# A nanobody against a Type II methyltransferase

The nanobody covered a largely helical surface of a Type II methyltransferase, where aromatic and aliphatic side chains lay beside loops bearing polar and charged residues.

Target sequence: MMLPQNKIIHGDCIEILKNFPDNSFDLIFADPPYNLQLPQNRKLLRENGTEVIPVNDEWDKFESYEDYDNFTENWIKECQRVLKPTGTIWVMGMYHNIFRVGKIMQDLGLWFLNDVIWIKIDAMPNFNGRRFTNNHETLIWAVKNKNCKNYTFNNEFLKQMNGGEQMKDTDWVFKICRGPERLKDENGIKAHPTQKPFKLIQQVLLSASKKGDIVLDPFLGSGTTAVVANVLDRKWIGIEKEKKYVDLANNRVKNYENK

Starting nanobody: DVQLVESGGGLVQAGGSLRLSCAASGFNLDRTLMYWGRQAPGKGREWVSFILEILGLTAYASSVKGRFTISRDNAKNTLYLQMNNLKPEDTALYYCAKRDSGDPNEPLSWGQGTQVTVSS

Here is the predicted structure of the unmutated complex.
């Protein structure tokens, strides 16, 4: 039927996406669950020996790689169907999931334009001292299929953002969310465990979308994509499974609309 | 009714400073992508700086970075360009301009300009 405009839909993204028409979105930004594989009964310790309290969200746990791959194929297939031939999709991940995500995207026939690396300033150190600090996340940028060549890339504006010089690099250096940008609940605790920085989503939308474009985020979370899309005069739809995050994101968007 | 009126130009010695103003009307300055540009004699128009305040986005051409500062006062609906350590090559007609909020593909709407002349 008709797409809702500038709305957050509470529900499972695979089921919600099935209700959307083919070829209806200009840009999809997706930050799916990372397939966190924390072993049971292990303690995570800081360098000073104190215990780290791990992320405790059940939505980021899968029992097998096969379960993760089935989930991943299902939502990517629907995203590919609803993506316009002139549209692009951005999928975010890190070493736990991104190689599997990339394989599934290619198997489905999505055509990669870049693998963009978000280099995190102030990344969390490795607490066990047994490997390097993981200081980056990956964004896969792709078109619907190899024949889709008429997509938006705002080259002249990006040159202006880079002091007039050609922006040729796929390593994007941004700080993680902390300080005033970090959303807090009524108890002063961070409101979402994996809030994305405003500057990252801003870069994606300024690079690959235009005014009036229809933006989808099927894993909306704290609402960063919705806020950025809204202030940039894109039409947007966000999907979020957790009601508390729907409420958080709605409030966040409303606060920016009144500025 | 959209209007952009620049002022604050003049003659200045090399190393000096000027502040340009752009009085704007008919739109929300903070939600609009605002530019300063300039045109030296016999040359094409070039961008100098832009701001989109609601996103905290500013940028500067490499030739002016560190010397020029773009800002605005939304209550007065006025865009500013603070120009420090001016050089003779900064001599140009300076314009303010706007695009629709966040859309780099729309054409710029330019003001009439204010002359800045930097003597050696």
């Amino acid at each position: 039927m008709m797409l809702p405009q500038n709305k957050i839909i509470h529900g499972d993204c695979i089921e919600i996406l099935k209700n959307f028409p083919d070829n209806s979105f200009d840009l999809i930004f997706a930050d799916p669950p990372y397939n966190l594989q924390l072993p049971q009964n292990r303690k995570l310790l800081r360098e000073n020996g104190t215990e780290v309290i791990p992320v405790n969200d059940e939505w980021d746990k899968f029992e097998s790689y096969e379960d993760y791959d089935n989930f991943t194929e299902n939502w990517i297939k629907e995203c590919q169907r609803v993506l316009k031939p002139t549209g692009t999709i951005w999928v975010m991940g890190m070493y736990h999931n991104i190689f599997r995500v990339g394989k599934i995207m290619q198997d489905l026939g999505l055509w990669f334009l870049n693998d963009v690396i978000w280099i995190k300033i102030d990344a969390m150190p490795n607490f066990n001292g047994r490997r390097f600090t993981n200081n980056h996340e990956t964004l896969i940028w792709a078109v619907k299929n190899k024949n889709c060549k008429n997509y938006t890339f705002n080259n002249e504006f990006l040159k202006q953002m880079n002091g007039g010089e050609q922006m040729k690099d796929t390593d994007w250096v941004f700080k993680i969310c902390r300080g005033p940008e970090r959303l807090k609940d009524e108890n002063g605790i961070k409101a979402h465990p994996t809030q994305k920085p405003f500057k990252l989503i801003q870069q994606v939308l300024l690079s690959a979308s235009k005014k009036g474009d229809i933006v989808l985020d099927p894993f909306l979370g704290s609402g960063t994509t919705a806020v950025v899309a809204n202030v940039l005069d894109r039409k947007w739809i966000g999907i979020e499974k957790e009601k508390k995050y729907v409420d958080l994101a709605n409030n966040r968007v409303k606060n920016y609309e009144n500025k | 009714d959209v209007q952009l009126v620049e002022s604050g130009g003049g003659l200045v010695q090399a190393g000096g400073s000027l502040r340009l103003s752009c009085a704007a009307s008919g739109f929300n300055l903070d939600r609009t992508l605002m530019y300063w540009g300039r045109q030296a004699p016999g040359k094409g128009r070039e961008w100098v700086s832009f701001i989109l305040e609601i996103l905290g986005l500013t940028a500067y051409a490499s030739s002016v970075k560190g010397r020029f500062t773009i800002s605005r006062d939304n209550a007065k609906n006025t865009l500013y360009l603070q120009m420090n350590n001016l050089k003779p090559e900064d001599t140009a007609l300076y314009y303010c301009a706007k695009r629709d909020s966040g859309d780099p593909n729309e054409p710029l709407s330019w003001g009439q300009g204010t002359q800045v002349t930097v003597s050696s």

All structures and outcomes here were computed, and none was measured in an assay. Numbering runs sequentially along each chain and follows no antibody scheme. Each round made substitutions in the template, meaning the best design so far, and was judged against it.

## CDR3 and the flanking CDR1 and CDR2 contacts

Round 1 made S101W in CDR3, where serine had hydrogen-bonded to the backbone of target Val231. Predicted binding deteriorated, and the starting design remained the template. The variant could not be placed reliably; tryptophan may have been too bulky so near the target backbone.

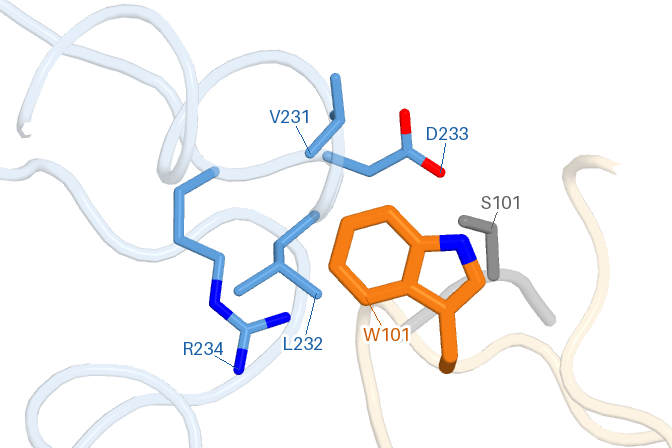
S101W overlaid on the template's pose near target Val231 to Arg234, with the old side chain gray, the new one orange and target residues blue. Each close-up shows one of several predicted models, with close polar atoms joined by dashes; the text counts only contacts that most of the models share.

Round 2 tried D100P, replacing an aspartate that formed a salt bridge with target Lys211. The modelled effect on binding was negative, so the template stood. No dependable pose emerged, but proline removes the charge and constrains the loop, and either could have mattered.

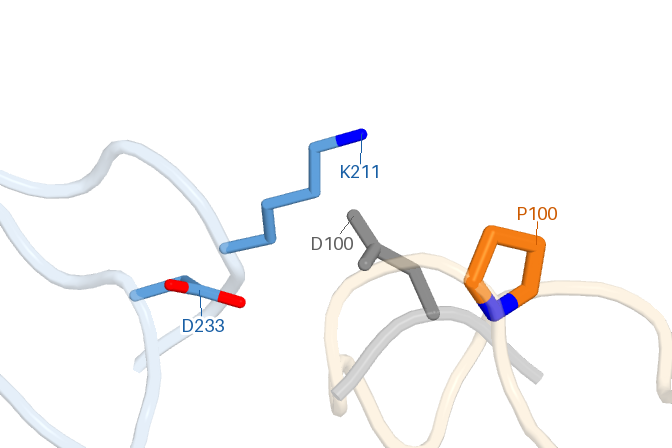
D100P beside target Lys211 and Asp233.

In round 3, L55N replaced a CDR2 leucine resting on target Gln202, Val231 and Leu232. Expected binding moved downward, and leucine stayed. The variant's placement was uncertain, though a polar amide plausibly suited this mostly hydrophobic patch poorly.

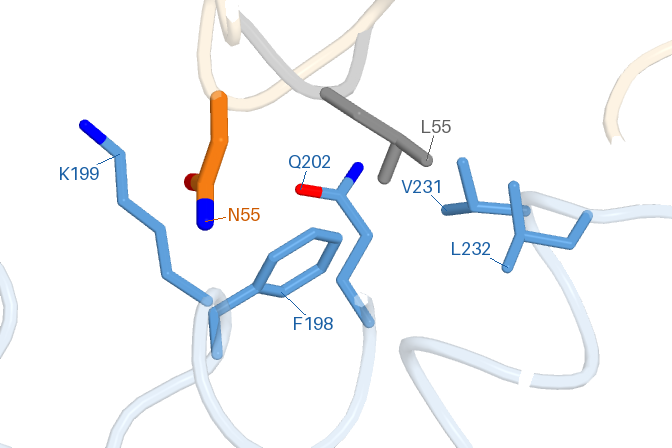
L55N with target Phe198, Lys199, Gln202, Val231 and Leu232.

Round 4 combined Y35L/D103E. Binder Tyr35 had packed against and hydrogen-bonded to target Gln160, while binder Asp103 touched target Lys211. The variant was predicted to bind less strongly than the template and was dropped. Its geometry was unresolved, and although leucine cannot make tyrosine's hydrogen bond, neither substitution could be blamed alone.

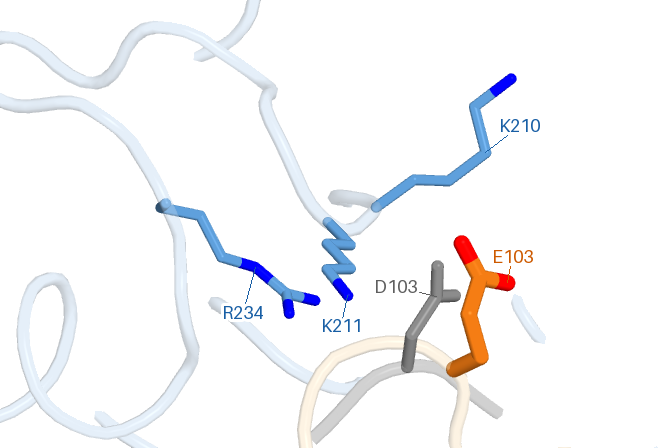
D103E near target Lys210, Lys211 and Arg234.

Round 5 introduced G102N at a glycine whose backbone hydrogen-bonded to target Arg234. The computed verdict was a greatly improved binder, which became the template. Binder Asn102 hydrogen-bonded to the backbone of target Val231, lay against Leu232 and bonded through its own backbone to Asp233. Elsewhere, binder Leu55 exchanged target Gln202 for Val228, binder Ser101 reached target Lys211, and binder Leu33 left target Phe157. The gain may have reflected this wider reseating as well as the amide itself.

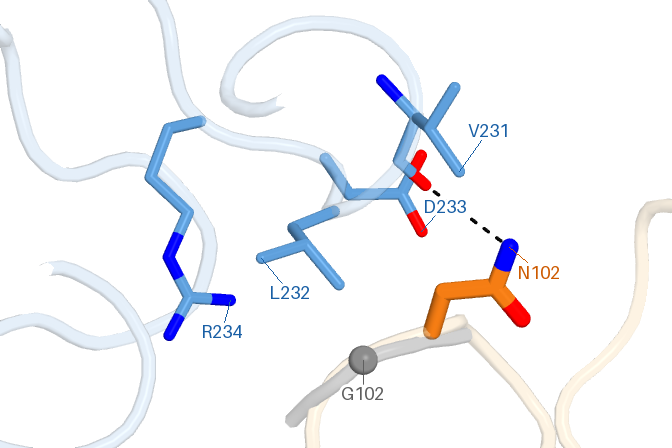
G102N among target Val231, Leu232, Asp233 and Arg234.

## The hydrophobic patch under CDR2

Round 6 made L55F, where leucine now touched target Phe198, Val228, Val231 and Leu232. Predicted binding improved, and phenylalanine was carried forward. The ring kept target Phe198, Val228 and Val231, gave up Leu232, and added Gln202 and Val227. Binder Ala59 also met target Met161, while binder Ser101 lost a hydrogen bond to target Asp233. A larger nonpolar side chain probably filled the patch better.

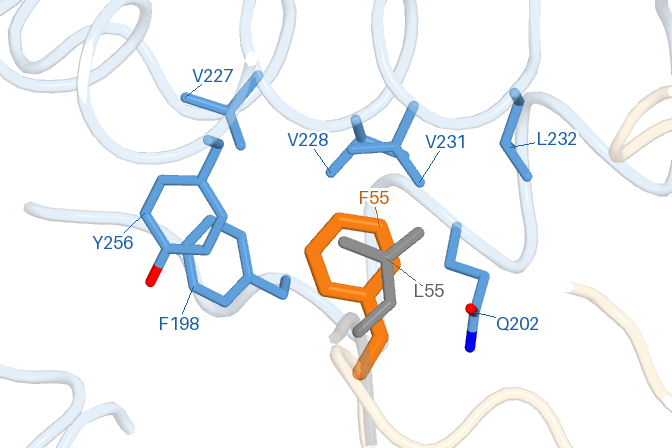
L55F against target Phe198, Gln202, Val227, Val228 and Val231.

## CDR3 between the target's Lys211 and Phe157

Round 7 tested D103W. In this template the aspartate touched target Lys210, hydrogen-bonded to the backbone of Lys211 and formed a salt bridge with Arg234. The computed effect on binding was strongly negative, and aspartate was retained. No trustworthy pose was found, but a bulky neutral ring seemed a poor replacement for an acid among basic residues.

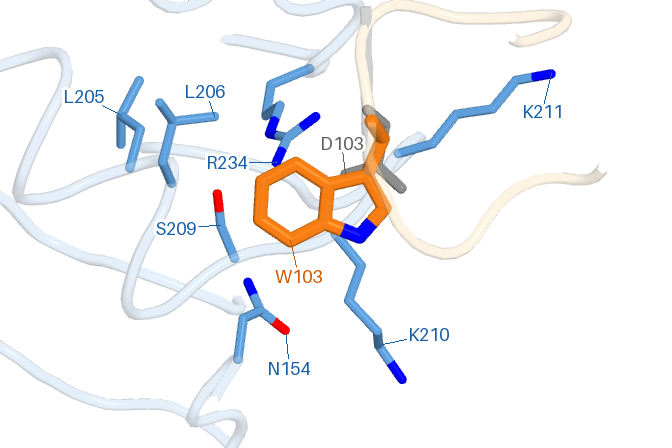
D103W with target Asn154, Lys210, Lys211 and Arg234.

Round 8 paired N102G/P104V. Binder Asn102 had engaged target Val231, Leu232 and Asp233, and binder Pro104 had rested on target Phe157. Modelled binding moved upward, and both substitutions entered the template. The restored Gly102 made backbone hydrogen bonds with target Lys211 and Arg234, while binder Val104 packed against target Asn154 and Phe157. Binder Asp100 regained its salt bridge, although binder Asp103 lost its contact with target Lys210 and its hydrogen bond to Lys211. Releasing the proline may have let the loop settle without needing asparagine, but the two changes were not separated.

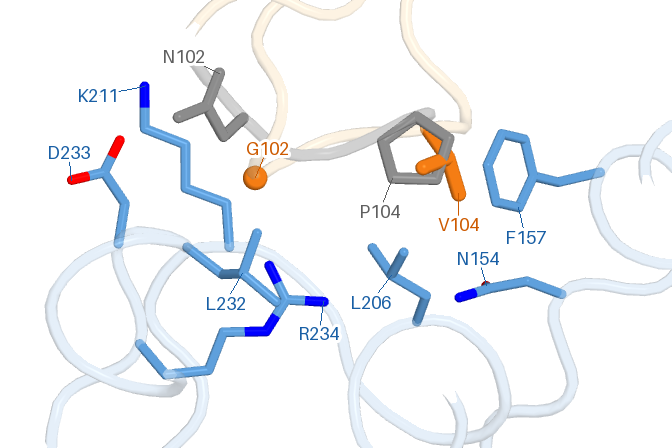
N102G/P104V near target Asn154, Phe157, Lys211 and Arg234.

Round 9 made D103P/V104Y, where the aspartate had touched target Lys211 and the valine target Asn154 and Phe157. The variant was expected to bind far less strongly than the template and was set aside. It could not be positioned with confidence. A stiffened loop, an oversized ring or both might have been responsible.

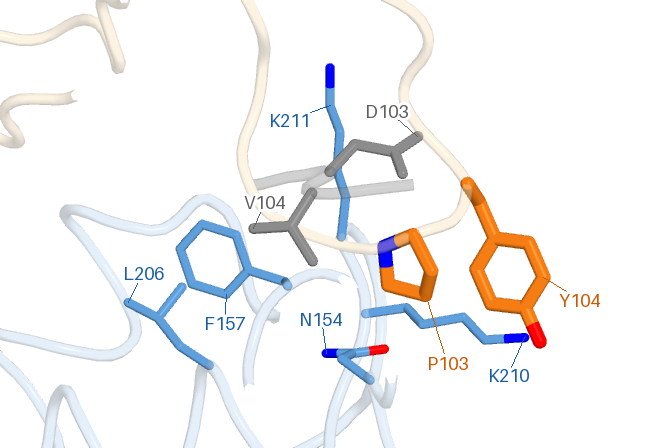
D103P/V104Y overlaid on the template's pose near target Asn154, Phe157, Lys210 and Lys211.

## The target's helices and the adjoining loops

Round 10 introduced L52Q at a CDR2 leucine that only grazed target Gln202 and Leu232. The predicted verdict was a severely impaired binder, and the template was unchanged. Glutamine grazed the same residues, while binder Phe55 lost the contact with target Tyr256 that it had gained in round 8. These small changes did not explain so large a decline.

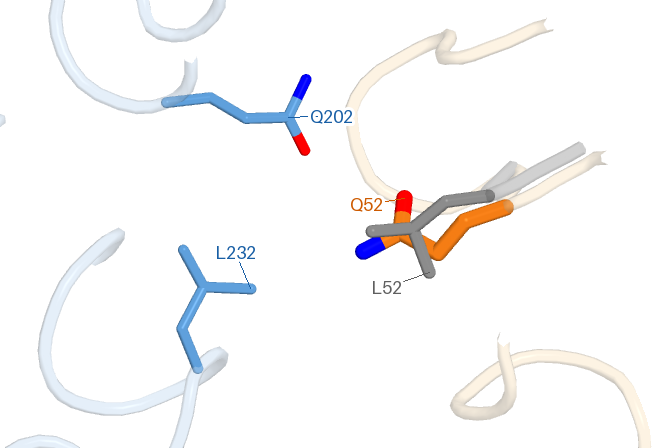
L52Q beside target Gln202 and Leu232.

Round 11 combined F55D/D100N. Binder Phe55 had covered target Phe198, Gln202, Val228, Val231 and Tyr256; binder Asp100 had paired with target Lys211 while lying near the like-charged Asp233. Modelled binding deteriorated sharply, and neither substitution was kept. The pose was unreliable. Placing charge on the hydrophobic patch and removing the salt bridge could both have hurt, outweighing any relief of repulsion.

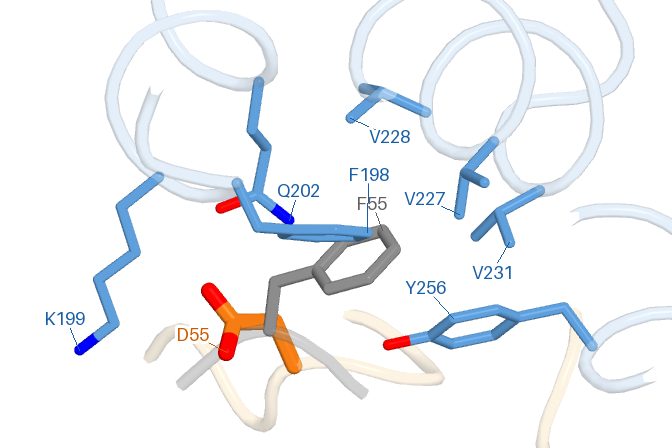
F55D with target Phe198, Gln202, Val228, Val231 and Tyr256.

Round 12 tried I54P at an isoleucine lying against target Val231. The predicted effect on binding was strongly negative, so isoleucine stayed. Proline still touched Val231. Binder Arg31, however, left target Tyr256 and Asn258 for a salt bridge with Asp233, and binder Ser62 lost a hydrogen bond to target Gly163. Proline may have distorted CDR2 and shifted the surrounding contacts.

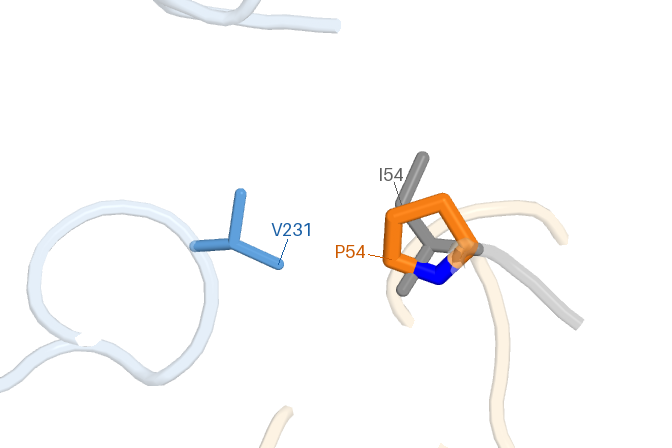
I54P next to target Val231.

Round 13 made S101E/G102W in CDR3. The serine had only brushed target Leu206, Leu232 and Arg234, whereas the glycine backbone bonded to target Lys211 and Arg234. Computed binding moved steeply downward, and the pair was discarded. With no reliable placement, crowding of a closely fitted turn was a plausible cause, though it could not be assigned to either substitution.

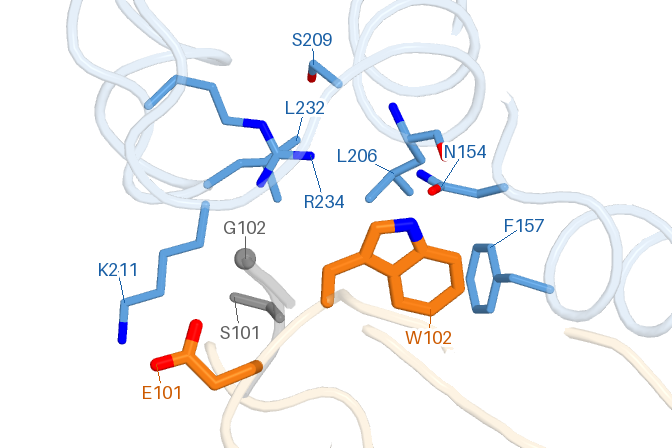
S101E/G102W overlaid on the template's pose near target Leu206, Lys211, Leu232 and Arg234.

Round 14 tested L33Y in CDR1, where leucine again contacted target Phe157. The variant was predicted to bind much less strongly than the template and was not kept. Tyrosine lay against target Leu206 instead, and binder Phe55 lost target Tyr256. The longer side chain may have nudged the nanobody out of its earlier seat.

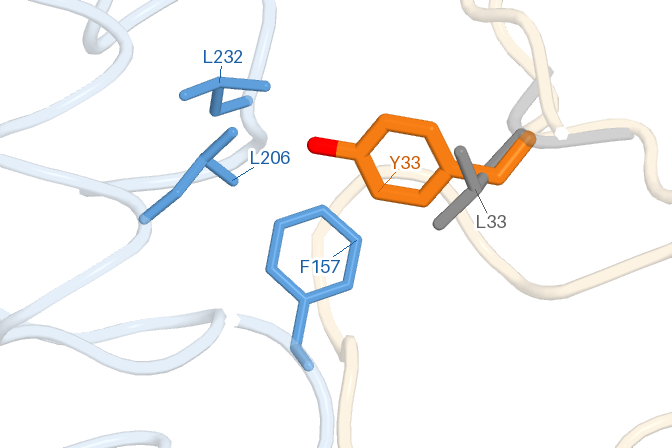
L33Y with target Phe157, Leu206 and Leu232.

Round 15 introduced G56D at a CDR2 glycine whose backbone hydrogen-bonded to target Lys199. The modelled verdict was an impaired binder, and glycine stayed. Aspartate touched Lys199 without keeping the hydrogen bond or forming a salt bridge, and binder Phe55 again lost target Tyr256. The turn probably benefited more from glycine's backbone freedom than from a complementary charge.

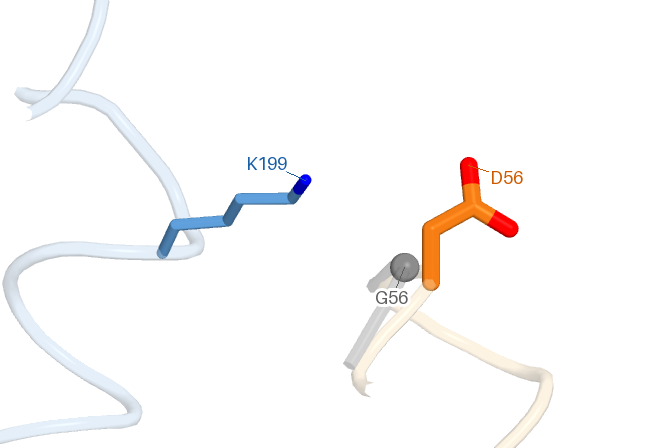
G56D beside target Lys199.

## The whole interface

The best design overall came from round 8. It differed from the start by L55F/P104V, since position 102 had returned to glycine. It was predicted to bind far better than the start, with a confidently modelled interface.

Final nanobody: DVQLVESGGGLVQAGGSLRLSCAASGFNLDRTLMYWGRQAPGKGREWVSFILEIFGLTAYASSVKGRFTISRDNAKNTLYLQMNNLKPEDTALYYCAKRDSGDVNEPLSWGQGTQVTVSS

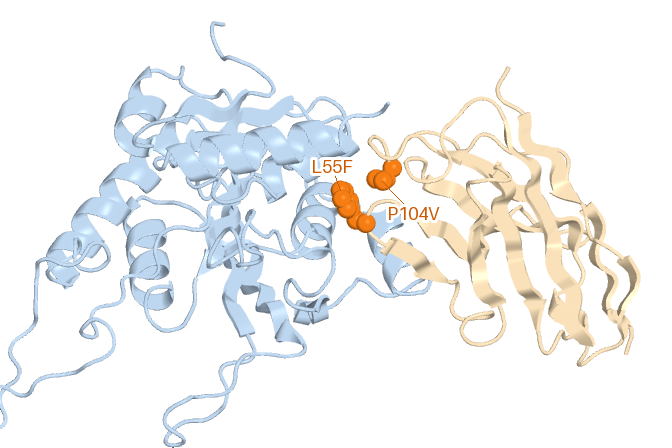
The final complex, with the target pale blue, the binder pale orange and the side chains changed by L55F/P104V as orange spheres.

The predictions favored a large hydrophobic side chain at binder position 55, against target Phe198, Val228 and Val231: phenylalanine outranked leucine, which outranked asparagine. Nearby they preferred binder Leu52, Ile54 and Gly56. Binder Leu33, Tyr35, Trp47 and Phe50 covered the helix bearing target Phe157, Gln160 and Met161, though only Leu33 was varied alone.

In CDR3, the predictions favored aspartates at 100 and 103 beside target Lys211, a small serine at 101, and a compact nonpolar residue at 104. Asparagine at 102 helped alongside Pro104, but Gly102 with Val104 ranked higher still. They disfavored variants with bulky aromatics at binder positions 33 or 101 to 104, polar or acidic replacements at 52, 55 or 56, and new prolines at 54, 100 or 103, with some of that evidence coming only from paired substitutions.